# Designing a minibinder against a bacterio-opsin activator

The target was a bacterio-opsin activator from Thermotogaceae, or possibly one domain of it.

Target sequence: MILEPRPSNTGKQIEQLATKVLLRSIELLGGLSKLAQHRNLTWLASLARACIAVVLKEEYMKTEKEIAEYLGVSTASVRNMLRANVDVVKEKLADLDKLSEEEKGELKTHTAGAVAKLAYRLVKQEQNTDTLIEGLSAGEAGWSV

The site lay mostly on helices, where leucines and alanines were interspersed with polar and charged side chains. The binder was a 63-residue minibinder of two helices joined by a loop, and at the outset it could not be placed reliably on the target.

Starting binder sequence: QEEEEEAERLKEEVIRWIREFIRFILNGADAGNRDFRRILRRIQRRFDILLEALARLEERERQ

Every structure and binding outcome here came from computation, and none from measurement. Each mutant was made from, and compared with, the best design so far, called the parent. Substitutions always refer to the binder, and target residues are labelled as such.

1. The R19E+F21V+L54V mutant was predicted to bind about as well as the parent. It reversed a charge on helix 1 and shrank a hydrophobic side chain on each helix. Neither design had a dependable placement on the target, so there were no contacts to compare, and the tie said little about these positions. The starting design remained the parent.

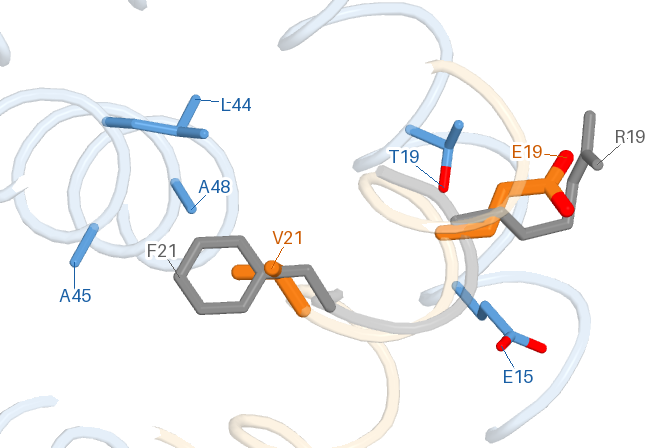
F21V and R19E are shown with target E15, T19, L44, A45 and A48, with old side chains gray, new ones orange and target residues blue. Dashes in these pictures mark polar contacts in a single prediction; some don't hold up in repeat predictions, and the text doesn't count them.

2. Following F47L+L51A, the complex showed improved predicted binding. The binder now took a well-defined position, with L47 on helix 2 against target L35 and A36, and A51 also against target A36. Both substitutions removed bulk, which may have let the helix approach this small alanine more closely, although their effects could not be separated. This mutant became the parent.

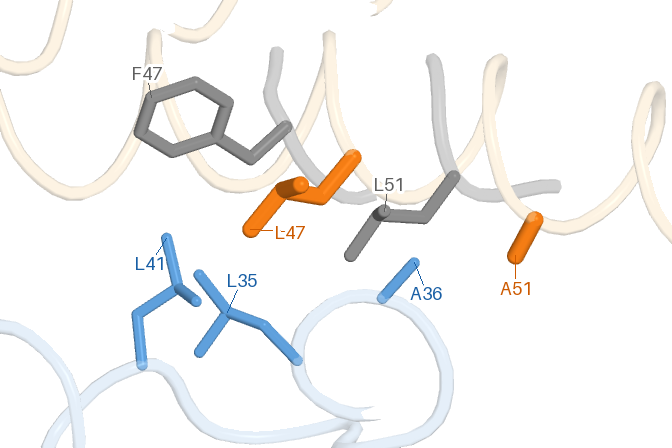
F47L and L51A are shown with target L35, A36 and L41, the old binder overlaid on the new pose.

3. With D30P+Q44N, the binder was expected to bind less tightly. In the parent, loop residue D30 had no lasting target contact, while Q44 on helix 2 rested against target L41. The mutant could no longer be placed reliably. Proline may have constrained the loop, or the shorter asparagine may have fallen short of the leucine. Neither was kept.

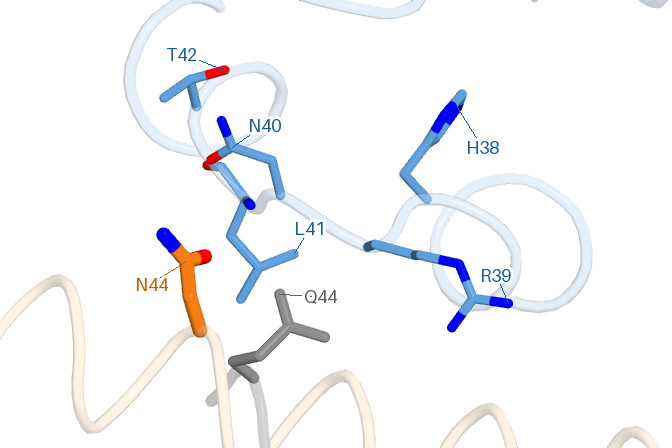
Q44N is shown with target H38, R39, N40, L41 and T42, the mutant overlaid on the parent's pose.

4. Predicted binding under I15D was impaired. I15 on helix 1 had nestled against target L23 and L32, and with aspartate there the binder's placement became uncertain. Burying a carboxylate among leucines strips away its water without offering a polar partner, a likely reason for this single substitution's effect. The parent kept its isoleucine.

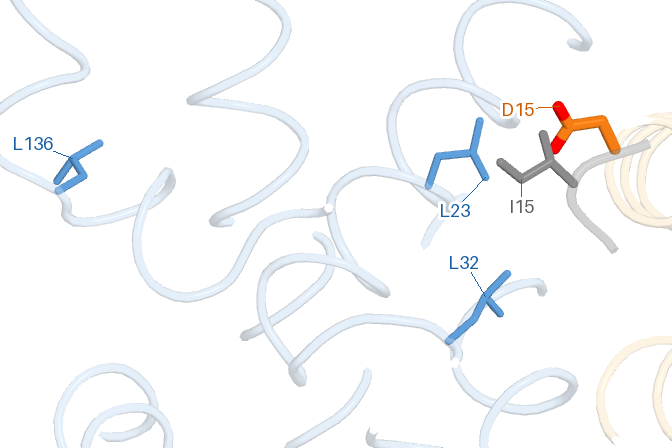
I15D is shown with target L23, L32 and L136.

5. Adding A29L+L40F was predicted to make binding weaker. A29 in the loop had only grazed target Y70, and L40 on helix 2 had brushed target L41 and A45. Enlarging both left the binder without a trustworthy placement, perhaps because light contact did not mean there was room to fill. Either substitution could have been responsible, and both were dropped.

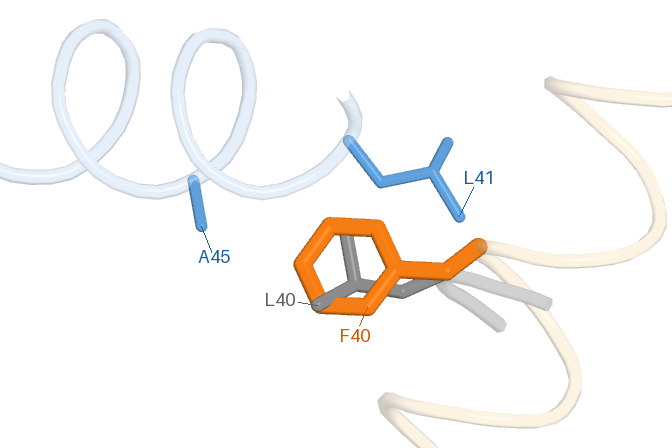
L40F is shown with target L41 and A45.

6. The R23H+L47M+L54E mutant bound about the same in the prediction. H23 replaced a salt bridge to target E15 with a hydrogen bond, and E54 formed a hydrogen bond to target S33. M47 kept target L35 and A36 and also reached target L32 and W43, while binder I22 lost target A18. Gains and losses may have cancelled, and the parent stood.

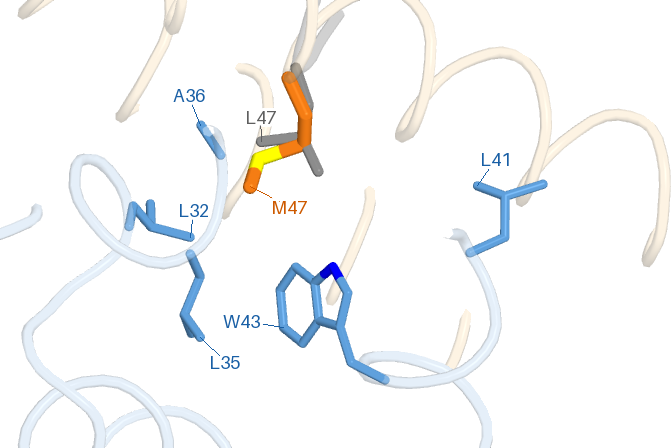
L47M is shown with target L32, L35, A36, L41 and W43.

7. Following I18L+F21L, the modelled complex showed improved binding. On helix 1, L18 kept target L22 and L44 but exchanged target L23 for I26. L21 kept target L44 and A48 while giving up target A45. Elsewhere, binder R19 gained target E15 and binder I43 lost target L41. The leucines presumably matched the shape of this hydrophobic patch better, and both were carried forward.

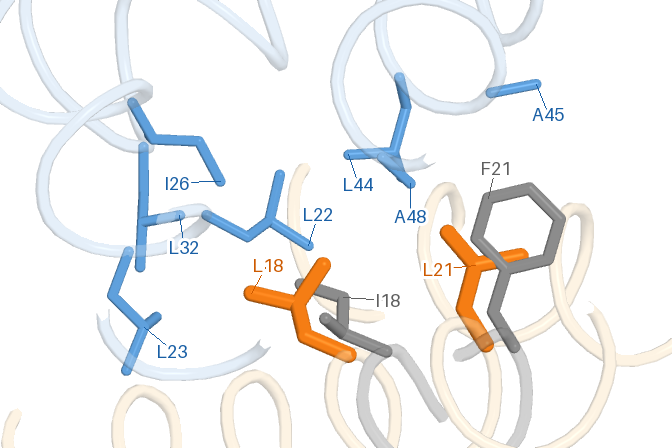
I18L and F21L are shown with target L22, L23, I26, L32, L44, A45 and A48.

8. With I43P+L54M, the binder was expected to hold the target less tightly. P43 lost the contact isoleucine had made with target L44, whereas M54 skimmed target S33 much as leucine had. The binder shifted, and its L47 left target L35 and A36. Proline lacks the backbone hydrogen-bond donor that a helix relies on, making it the likelier culprit. The mutant was discarded.

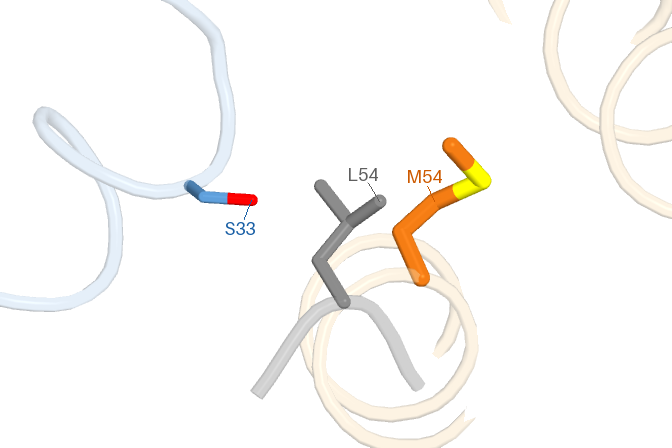
L54M is shown with target S33.

9. Computed binding under R23E+D30K+D48A was roughly preserved. E23 turned a salt bridge with target E15 into a meeting of like charges, and K30 lost a faint contact with target R49. A48 on the binder gave up a salt bridge to target R39 and met target L41, which binder L40 left as the pose moved. Those salt bridges appeared dispensable, unless the rearrangement compensated. The parent was retained.

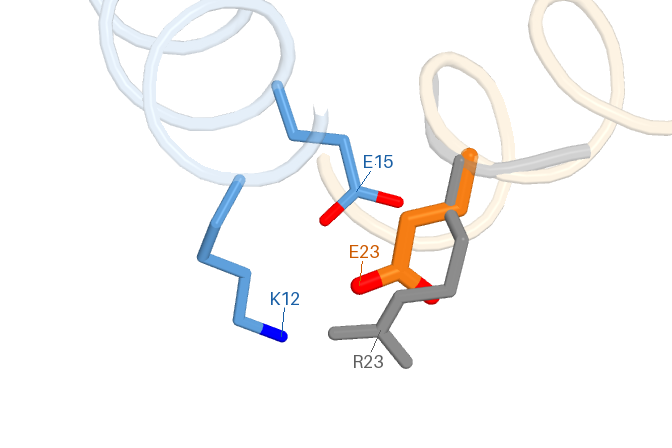
R23E is shown with target K12 and E15.

10. Adding L26V+N27Q+L40M was predicted to make binding tighter. V26 kept target I14, E15 and I52 and a backbone hydrogen bond to target Y70, though it no longer leaned on that tyrosine. Q27 lost a slight contact with target L3, and M40 met target L41 and L44 as leucine had. Elsewhere, binder I15 gained target L32, and binder L50 and A51 gained target A36. Target E15 lost its contact with binder R19 and its salt bridge with binder R23. Better hydrophobic seating overall may explain the gain, and this mutant became the parent.

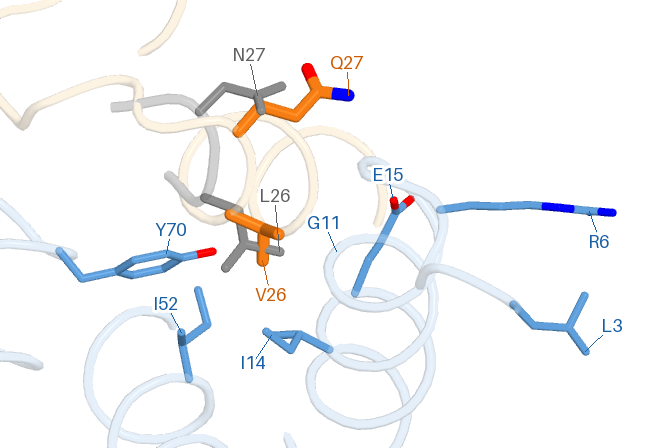
L26V and N27Q are shown with target L3, I14, E15, I52 and Y70, among others.

11. The V14F+F36W+M40I mutant was predicted to bind far worse. F14 pressed more fully against target L32, but W36 exchanged contact with target A45 for a glancing one with target R49. I40 left target L41 and L44 and only skimmed target A45 and R49. The binder moved, gaining contacts farther along helix 2, while its I15, L18 and V26 lost target L32, L44 and I14, respectively. The larger rings may have pried helix 1 out of place. Nothing was kept.

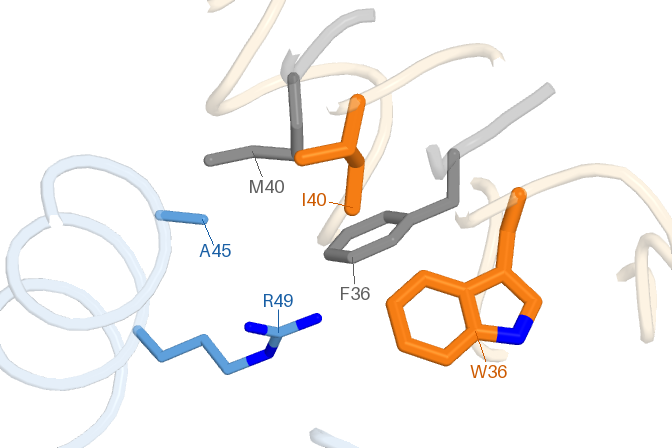
M40I and F36W are shown with target A45 and R49, the old binder overlaid on the new pose.

12. Following A53V, the complex showed improved computed binding. Neither alanine nor valine at this helix 2 position touched the target consistently, so the contacts did not explain the result. An effect on the binder's own packing was possible but unproven. V53 was carried forward.

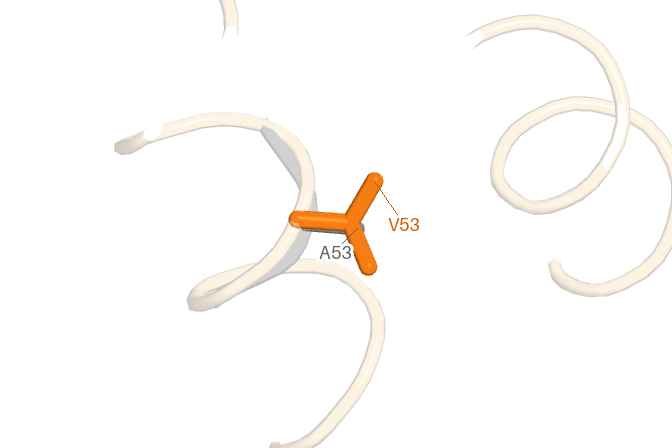
A53V is shown with the old binder overlaid on the new pose and no target residue near enough to draw.

13. With I43V+L54F, the binder was expected to bind far less tightly. Shortening the side chain at 43 switched its partner from target L44 to target L41, while F54 lay against target S33 as leucine had. Losing the first contact, or crowding a ring against the serine, could have hurt, but these modest changes did not fully explain so large a drop. The parent was unchanged.

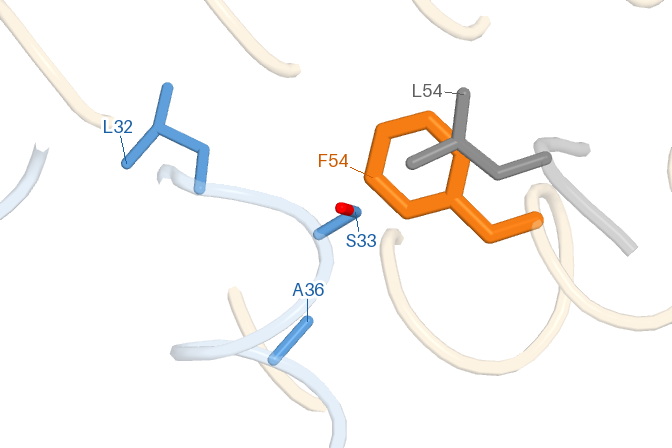
L54F is shown with target L32, S33 and A36.

14. Predicted binding under E5A was essentially preserved. This position, early in helix 1, made no persistent target contact with either side chain, which probably explained its tolerance. Binder R23 came near the like-charged target K12 without evident cost. The substitution was not adopted.

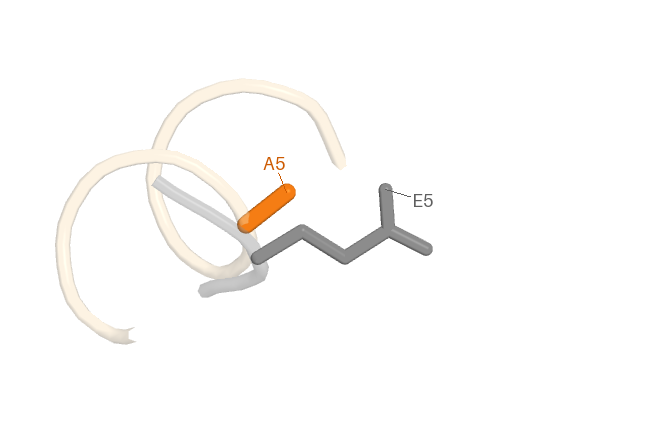
E5A is shown with no target residue near enough to draw.

15. Adding E8A+A31D+R42E+E52R made the modelled binding tighter. Positions 8, 42 and 52 had no regular target contact before or after. In the loop, D31 formed a salt bridge with target R49, where alanine had lacked a partner. That pairing was the most direct explanation, although the other three substitutions could have contributed through charge distribution or helix stability. All four entered the parent.

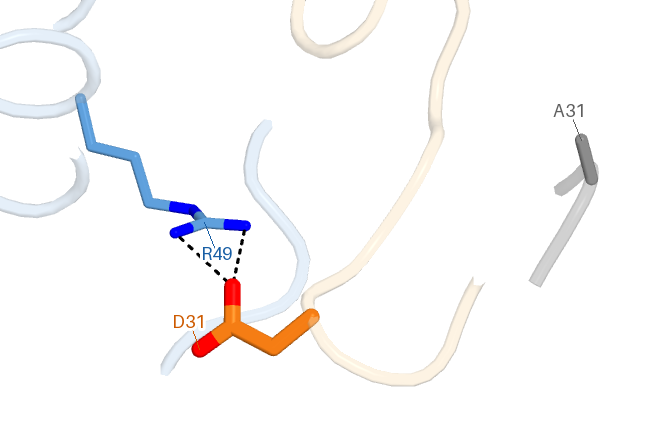
A31D is shown with target R49, the old binder overlaid on the new pose.

16. The L21F mutant was predicted to bind worse. L21 had rested on target A48, whereas the restored phenylalanine also reached target L44 and A45, and binder V14 gained target L32. More contact was therefore no guarantee of a better design. This reversal isolated one substitution from mutant 7 and suggested that the ring fitted this patch less comfortably. Leucine stayed.

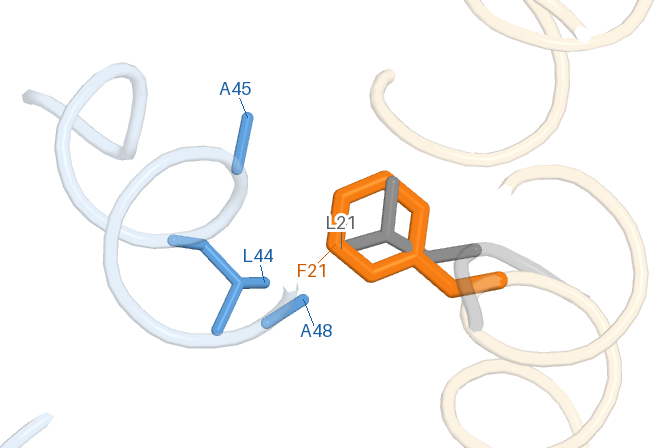
L21F is shown with target L44, A45 and A48.

17. Following V14I+R19L+I22L+I43F, the complex showed greatly impaired predicted binding. In the parent, V14 had grazed target L32, R19 had met target T19, and I43 had met target L44. I22 had sat among target E15, A18, L22, A48 and I52. The mutant had no reliable placement, so blame could not be assigned, though reshaping the enclosed position 22 and enlarging 43 were plausible causes. All four were dropped.

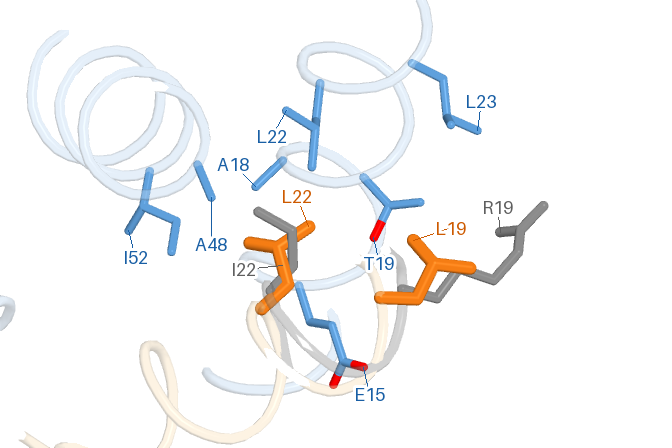
I22L and R19L are shown with target E15, A18, T19, L22, L23, A48 and I52.

18. With I22L+D31W+A51L, the binder was expected to bind much less tightly. Leucine at 22 kept most of isoleucine's partners but traded target E15 for T19. W31 lost the salt bridge and only brushed target R49 and L71, while L51 met target Q37 instead of A36. Binder I25 also lost target R49, and binder L50 lost target A36. Disruption at several places probably added up, and the parent stood.

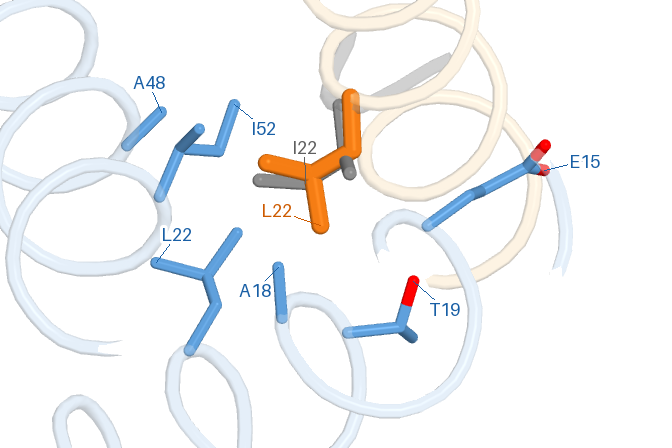
I22L is shown with target E15, A18, T19, L22, A48 and I52.

19. Computed binding under W17Y+Q44D was impaired. Position 17 had no sustained target contact in either form, and D44 lost glutamine's contact with target L41. As the binder shifted, its V14, L18 and A29 gained target L32, L23 and Y70, respectively. However, I15 left target L32, V26 lost its hydrogen bond to target Y70, and D31 lost its salt bridge to target R49. As in mutant 3, a shorter side chain at 44 may have been the trouble. Neither substitution was kept.

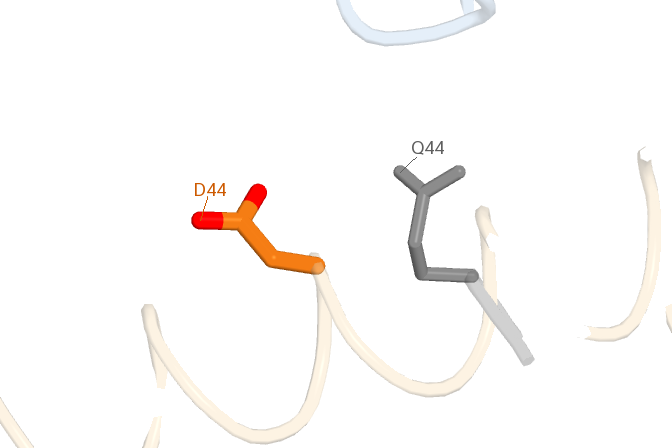
Q44D is shown with the old binder overlaid on the new pose and no target residue near enough to draw.

The best design was mutant 15, which had a confidently modelled interface and was predicted to bind far better than the start. It carried E8A+I18L+F21L+L26V+N27Q+A31D+L40M+R42E+F47L+L51A+E52R+A53V.

Final binder sequence: QEEEEEAARLKEEVIRWLRELIRFIVQGADDGNRDFRRIMREIQRRLDILARVLARLEERERQ

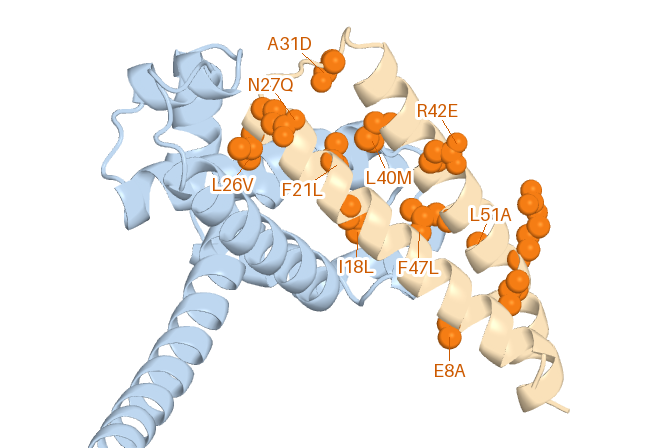
The whole final complex is shown with the target pale blue, the binder pale orange and side chains that differ from the start as orange spheres.

Overall, the predictions favored a largely aliphatic face spread over both binder helices. On helix 1, I15 covered target L23 and L32, L18 met target L22, I26 and L44, and L21 rested on target A48. Binder I22, I25 and V26 gathered around target I52, with V26 also making a backbone hydrogen bond to target Y70. Single substitutions supported isoleucine over aspartate at 15 and leucine over phenylalanine at 21.

On helix 2, the favored arrangement set flexible M40, branched I43 and long, neutral Q44 against the patch formed by target L41 and L44. Moderate-sized L47 and L50 and a small A51 surrounded target A36. The favored loop carried an acidic residue at 31, opposite target R49. Evidence for these choices came from contacts and combined substitutions, so it was less certain. Valine at 53 helped by itself, without a steady target contact.

The predictions disfavored charge at 15 and a ring at 21. Mutants that replaced I22 or I43, shortened Q44, introduced proline or added aromatic bulk at the interface also fared worse, although those changes mostly came in combination. Binder position 23, beside target E15, appeared more forgiving. On this target, a close hydrophobic fit seemed to count for more than larger side chains or extra contacts.